Reshaping a minibinder for a Bacteroidota acyl carrier protein

The starting design is an 80-residue minibinder that lays two helices and nearby loops against its target, an acyl carrier protein from Bacteroidota.

Target: MESFLEKIKEALEIEDRDISMNDSFKDYDEWDSLNRLSLIVMIDEEYGVQIAEDKMNTCVSLMDLYEEIQKMK

Starting binder: MSEIFAVGALRKALEYVFEEIQELREGLGEGEDAKAEDYRKELEALRDLLEKLKNNPRIREKARPIIEYYEKRVEELLSQ

Computed backbone of the complex, before any changes:
């Protein structure tokens, strides 16, 4: 979980604050199409999982996303 | 053997990303250094992402011309 948040921060280029598993990541100011694509690429690189766009669309929190990734591993 | 993207999906994703970045430029007033820096940062982030895609072993060879096209577009814009 801790390293997941660090990877999220790297993918979204968030360096000036901490983030939480309970955050609604699609509400971040940094959320845009570039960072969505970066996130998909990061998840493939770090977890070997190709998360589908419609799966990501159903996730609300970073915890939701993490649980989907673990289920697909 | 799983592919990270279908070629058409990657083309559409990069098109959206590039258009969003170009909207930052169109929203700039003249001489706005802070906004120009944000635009440049987004171009650099896209360049870094394209490099990751190019080196990803699950990328299809048919996708490489698309990646290279956007790499060229980004480098041209960064050189200005």
């Amino acid at each position: 979980m801790e390293s997941f948040l660090e990877k999220i921060k790297e993918a979204l280029e968030i360096e000036d604050r901490d983030i939480s598993m309970n955050d609604s990541f699609k509400d971040y100011d940094e959320w845009d199409s570039l960072n969505r694509l970066s996130l998909i690429v990061m998840i493939d690189e770090e977890y070997g999982v190709q998360i589908a766009e419609d799966k990501m669309n159903t996730c609300v929190s970073l915890m939701d996303l993490y649980e989907e990734i673990q289920k697909m591993k | 053997m799983s592919e990270i993207f279908a070629v058409g999906a990657l083309r559409k994703a990069l098109e959206y990303v590039f258009e969003e970045i170009q909207e930052l430029r169109e929203g700039l007033g003249e001489g706005e250094d802070a906004k120009a820096e944000d635009y440049r940062k987004e171009l650099e982030a896209l360049r870094d992402l394209l490099e990751k895609l190019k080196n990803n072993p699950r990328i299809r060879e048919k996708a490489r011309p698309i990646i290279e096209y956007y790499e060229k577009r980004v480098e041209e814009l960064l050189s200005q």

The binder's A13, V17, L46, L49 and L53 cover a hydrophobic strip formed by the target's L34, L37 and V41. At one end, binder E20 hydrogen-bonds to target S33; at the other, binder N56 and R58 meet target D44. All structures and binding effects here are computed predictions, not experimental findings.

1. Problem: Binder E42 lies near the like-charged target D32, and A45 grazes target E13 and L34. What does E42K/A45K do? Solution: The pair is predicted to strengthen binding greatly and becomes the running best. K42 forms a salt bridge with target D32, and both lysines rest against target L34. K45 also pairs with target E13 and hydrogen-bonds to target N35 and the A11 backbone. Trading repulsion for attraction probably helps, though the replacements share the credit.

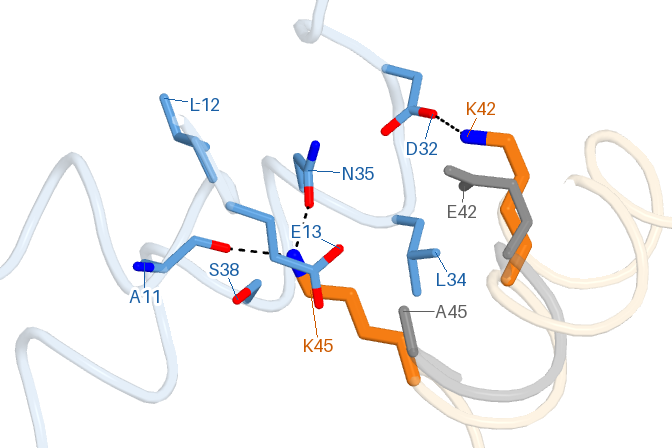
E42K/A45K near target A11, E13, D32, L34 and N35, with old side chains gray, new ones orange and target residues blue. The close-ups each come from a single predicted structure, whose polar contacts are dashed; only those that persist from model to model count as bonds in the text.

2. Problem: Binder E3 has no lasting contact, while K52 lies against target V41 and E45, forming a salt bridge with the latter. How does E3N/K52R fare? Solution: It is predicted to strengthen binding and is carried forward. N3 brushes target Q50, R52 keeps the V41 contact and the salt bridge, and binder K45 loses its bridge to target E13. These contacts do not explain the gain.

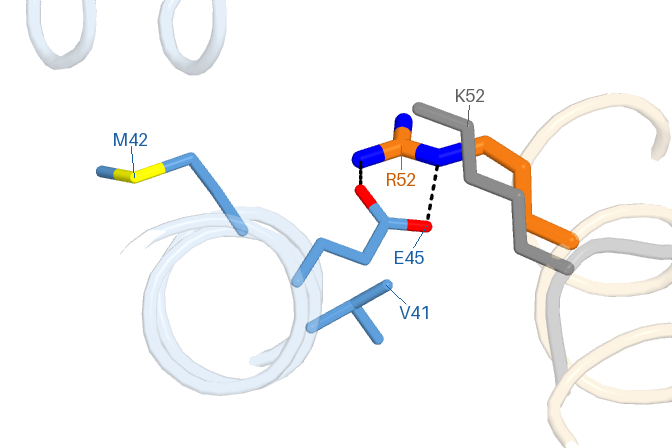
K52R beside target V41, M42 and E45.

3. Problem: What follows from L14R/R58K, given that binder L14 grazes target L37 and R58 both leans on and forms a salt bridge with target D44? Solution: The variant is predicted to weaken binding sharply and is dropped. K58 keeps the bridge and reaches the target's G48 backbone, but R14 finds no partner. The binder shifts, pulling its V17 off target S33 and L34 and its I4 off target I40. Either replacement could be disturbing the fit.

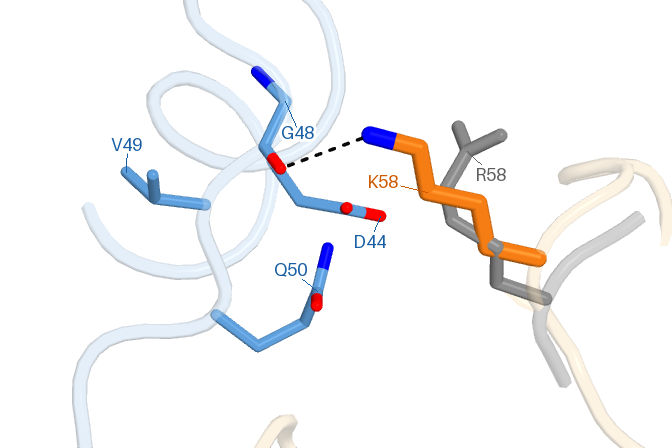
R58K with target D44, G48 and Q50.

4. Problem: Binder M1 makes no regular contact, and A13 now only skims target E53. What is the effect of M1S/A13Q? Solution: This variant is predicted to strengthen binding and becomes the running best. S1 stays free, Q13 lightly touches target S33, R36 and L37, and binder K45 regains its bridge to target E13. Glutamine's reach may help, but such faint contacts leave the cause uncertain.

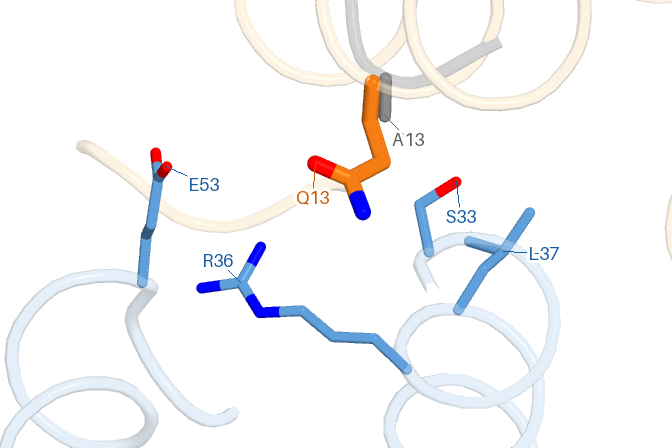
A13Q among target S33, R36, L37 and E53.

5. Problem: Binder S2 shares a backbone hydrogen bond with target E53, and G8 has no partner. Where does S2N/G8E lead? Solution: Predicted binding is about the same, so the running best stands. N2 trades the bond for glancing contact with target A52, E53 and D54, while E8 stays unengaged. That bond appears dispensable.

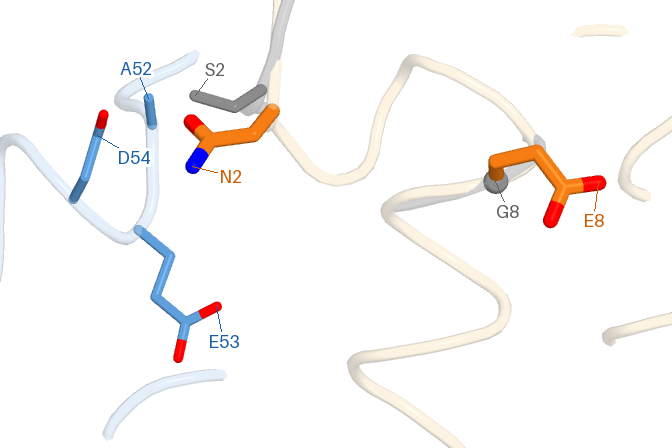
S2N/G8E, with target A52, E53 and D54.

6. Problem: Neither E32 nor E51 of the binder engages the target. What comes of E32D/E51R? Solution: Binding is predicted to change little, and the pair is not kept. Neither new side chain engages it either, which probably explains why even a charge reversal goes unnoticed.

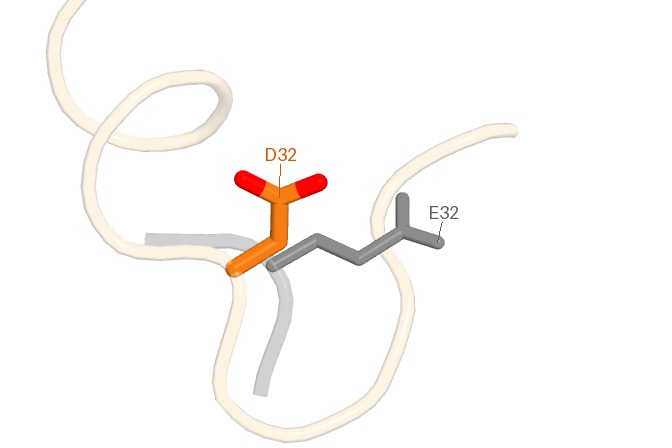
Binder E32D, with no target residue close enough to draw.

7. Problem: Binder I4 rests on target I40, while Q22 has no partner. What happens with I4E/Q22K? Solution: The variant is predicted to weaken binding and is set aside. Neither new residue holds a contact, and binder Y16 leaves target S33. A charged glutamate is plausibly a poor substitute beside the nonpolar I40.

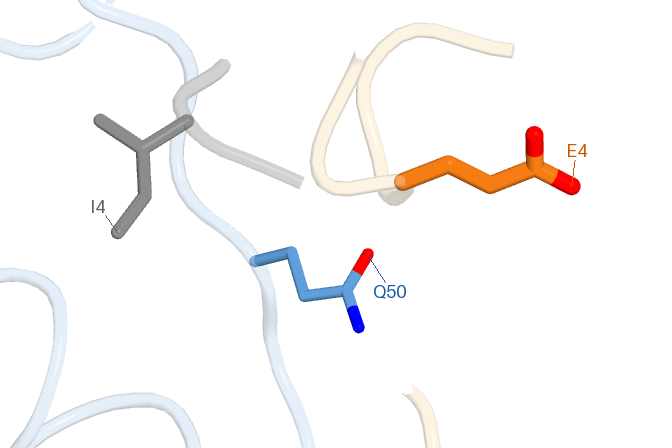
I4E near target Q50, with the old binder laid onto the new pose.

8. Problem: Binder L49 sits against target L37, S38 and V41, and R58 pairs with target D44. How does L49P/R58F behave? Solution: It is predicted to weaken binding severely and is discarded. No reliable bound arrangement emerges, so new contacts cannot be read. Proline tends to disrupt helices and phenylalanine cannot form a salt bridge, so either could be responsible.

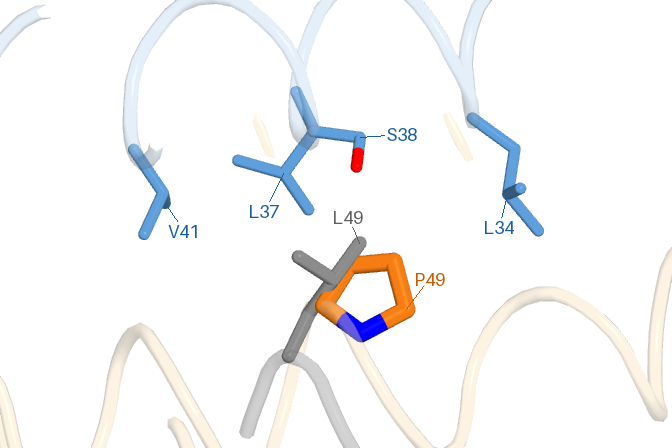
L49P with target L34, L37, S38 and V41.

9. Problem: Binder A9 and E30 both lack stable contacts. What does A9E/E30D bring? Solution: Predicted binding holds roughly level, and the running best stays. D30 remains free, while E9 approaches the like-charged target E53. New contacts from binder N3 to target Q50 and A52, and from binder I4 to target L37, may offset any repulsion.

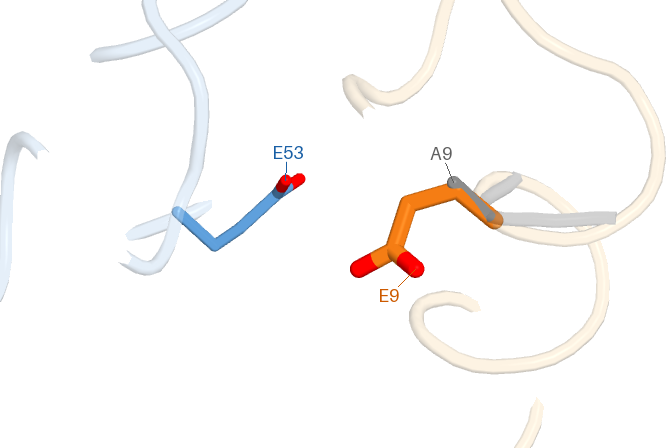
A9E near target E53.

10. Problem: Binder S2 bonds to the target's E53 backbone, and N3 now nestles against target Q50. What about S2K/N3M? Solution: These replacements are predicted to weaken binding and are not retained. Both new residues merely graze target Q50, and binder R58 sits less snugly on target D44. Since variant 5 loses the backbone bond harmlessly, a broader loosening seems the likelier cause.

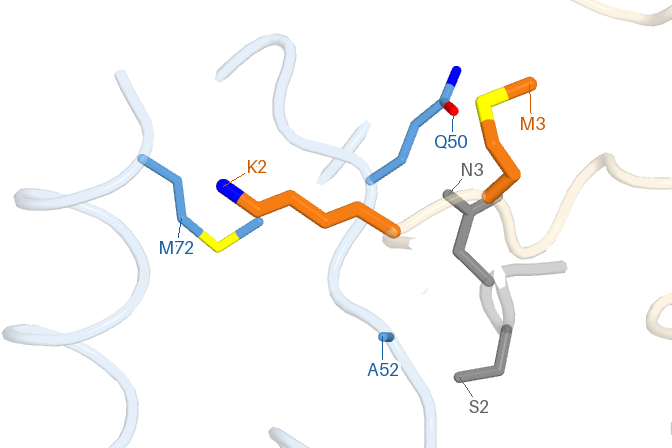
S2K/N3M near target Q50, A52 and M72, with the old binder laid onto the new pose.

11. Problem: Binder Q13 skims target S33, R36 and L37, and I21 lies on target L34. What does Q13N/I21R change? Solution: The pair is predicted to weaken binding, leaving the running best in place. N13 only brushes target E53. R21 gains a salt bridge with target D32 but gives up L34, and binder R52 leaves target V41. The added bridge may not repay the lost hydrophobic contact.

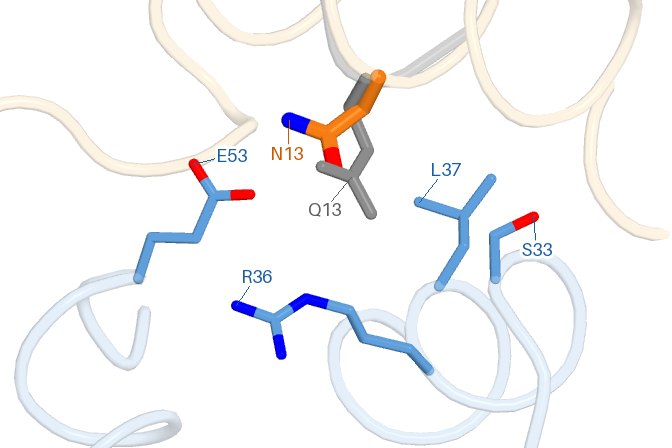
Q13N with target S33, R36, L37 and E53.

12. Problem: Binder I4 touches target I40, while E20 bonds to the side chain and backbone of target S33, close to the acidic D32. How does I4V/E20S compare? Solution: No clear change in binding is predicted, and it is not adopted. V4 contacts target L37 and I40, so a smaller hydrophobic residue seems adequate. S20 retains a bond to target S33, perhaps balancing the lost backbone bond by shedding the repulsion.

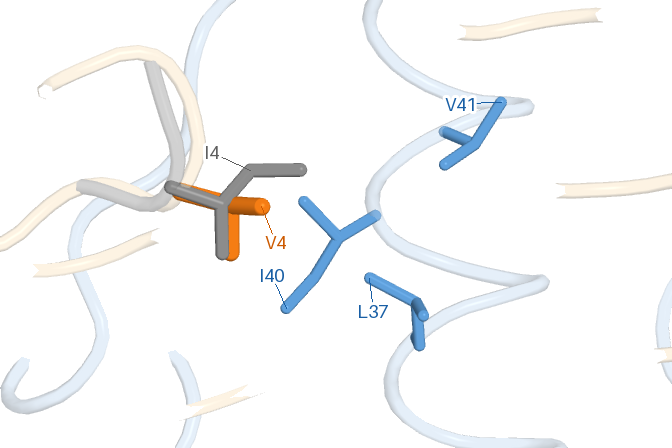
I4V beside target L37, I40 and V41.

13. Problem: Binder F5 now lies against target D44 and Q50, and K42 pairs with target D32 while touching L34. What results from F5A/K42L? Solution: It is predicted to weaken binding greatly and is rejected. A5 reaches nothing, and L42 keeps target L34 but cannot form the salt bridge. Binder I4 and Y16 also lose contact. Losing a grip at both ends of the interface probably compounds the damage.

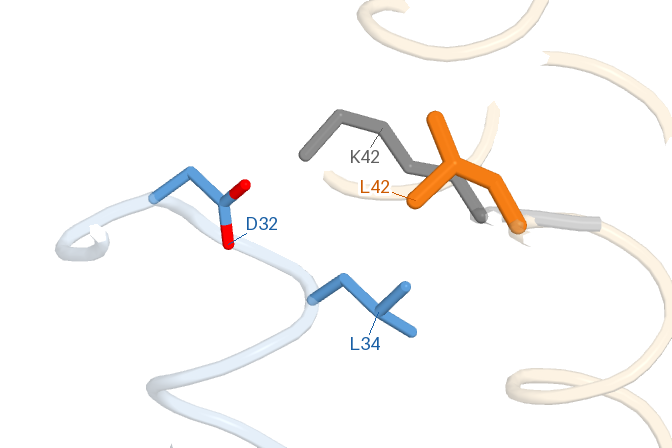
K42L beside target D32 and L34.

14. Problem: With binder E20 bonded to target S33 and K42 paired with target D32, what does E20N/K42E do? Solution: The variant is predicted to weaken binding and is not carried forward. N20 still bonds to target S33, but E42 again puts a negative charge beside target D32. Binder V17 also loses target L37, and binder K45 the target's A11 backbone. Because serine at position 20 is tolerated in variant 12, the charge reversal is the stronger suspect.

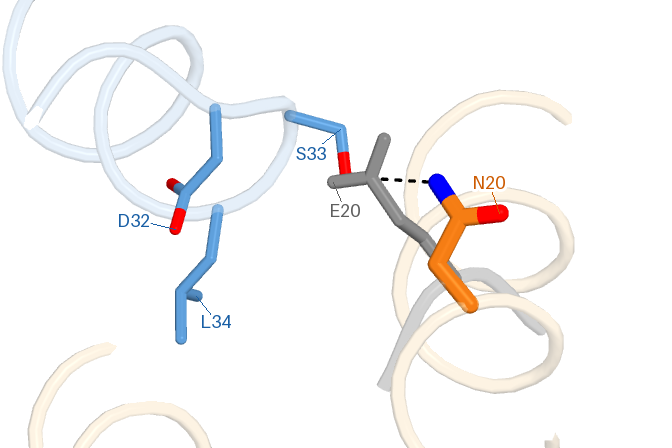
E20N with target D32, S33 and L34.

15. Problem: Binder N3 contacts target Q50, and L46 contacts target L34. How does N3T/L46F turn out? Solution: Predicted binding is essentially unchanged, so the running best remains. Both contacts survive, with T3 adding target A52 and F46 adding target L37. There seems to be room for a ring at position 46, though the extra contact brings no evident benefit.

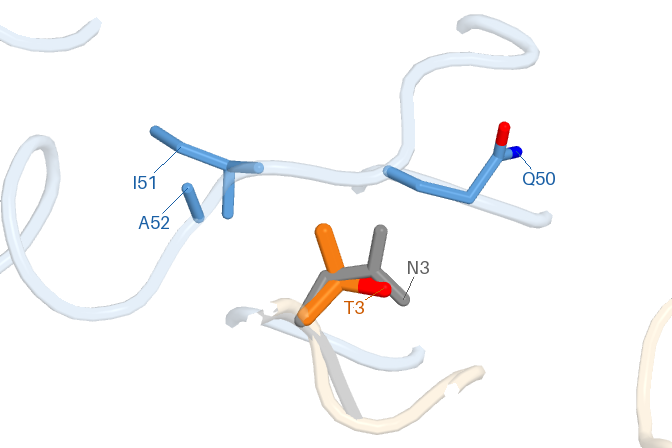
N3T beside target Q50, I51 and A52.

16. Problem: Binder V17 fits against target S33, L34 and L37, and L46 adjoins target L34. What follows from V17Y/L46V? Solution: The pair is predicted to weaken binding substantially and is dropped. V46 still touches target L34, but Y17 loses target L37. Binder E20 loses its bond to the target's S33 backbone, and binder K42 slips off target L34. Tyrosine may be too bulky here, or valine too short to support its neighbours.

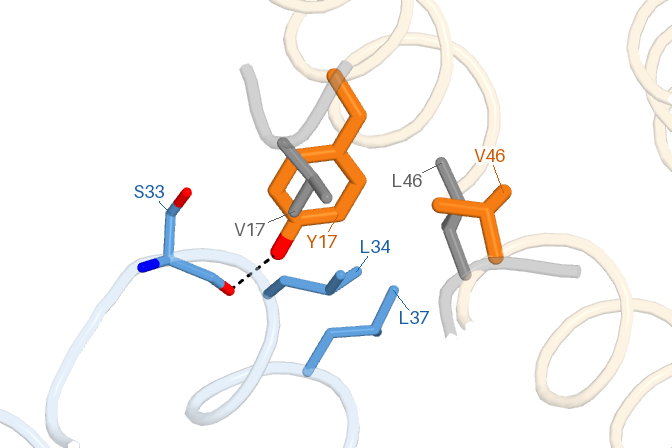
V17Y/L46V with target S33, L34 and L37.

The best design overall is variant 4, carrying M1S/E3N/A13Q/E42K/A45K/K52R. Its modelled interface is confident, and it is predicted to bind much more strongly than the start.

Final binder: SSNIFAVGALRKQLEYVFEEIQELREGLGEGEDAKAEDYRKKLEKLRDLLERLKNNPRIREKARPIIEYYEKRVEELLSQ

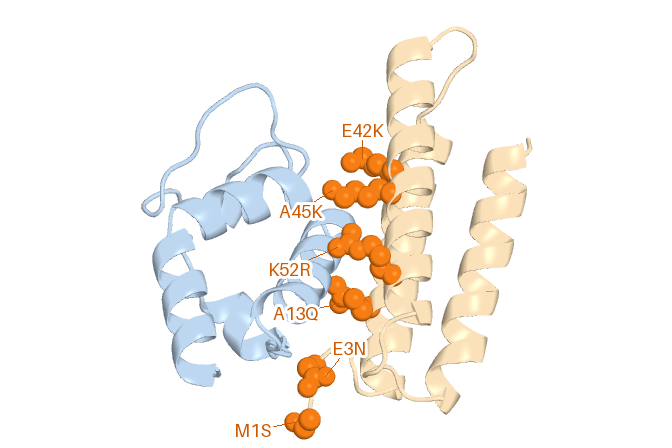
The final complex, with the target pale blue, the binder pale orange and side chains that differ from the start as orange spheres.

For this target, the predictions favor a hydrophobic center ringed by positive charge. Binder V17, I21, L46, L49 and L53 cover the target's L34, L37 and V41, while isoleucine or valine at binder position 4 meets target I40 and binder F5 lies by target D44 and Q50. Around them, binder K42, K45, R52 and R58 pair with target D32, E13, E45 and D44, respectively, and binder position 20 appears to suit a hydrogen-bonding partner for target S33.

Since replacements come in pairs, the cautions are inferences. The predictions favor avoiding an acidic or neutral residue at binder position 42, charges in place of I4, L14 or I21, proline at 49, a small residue at 5, and a bulky 17 combined with a shortened 46.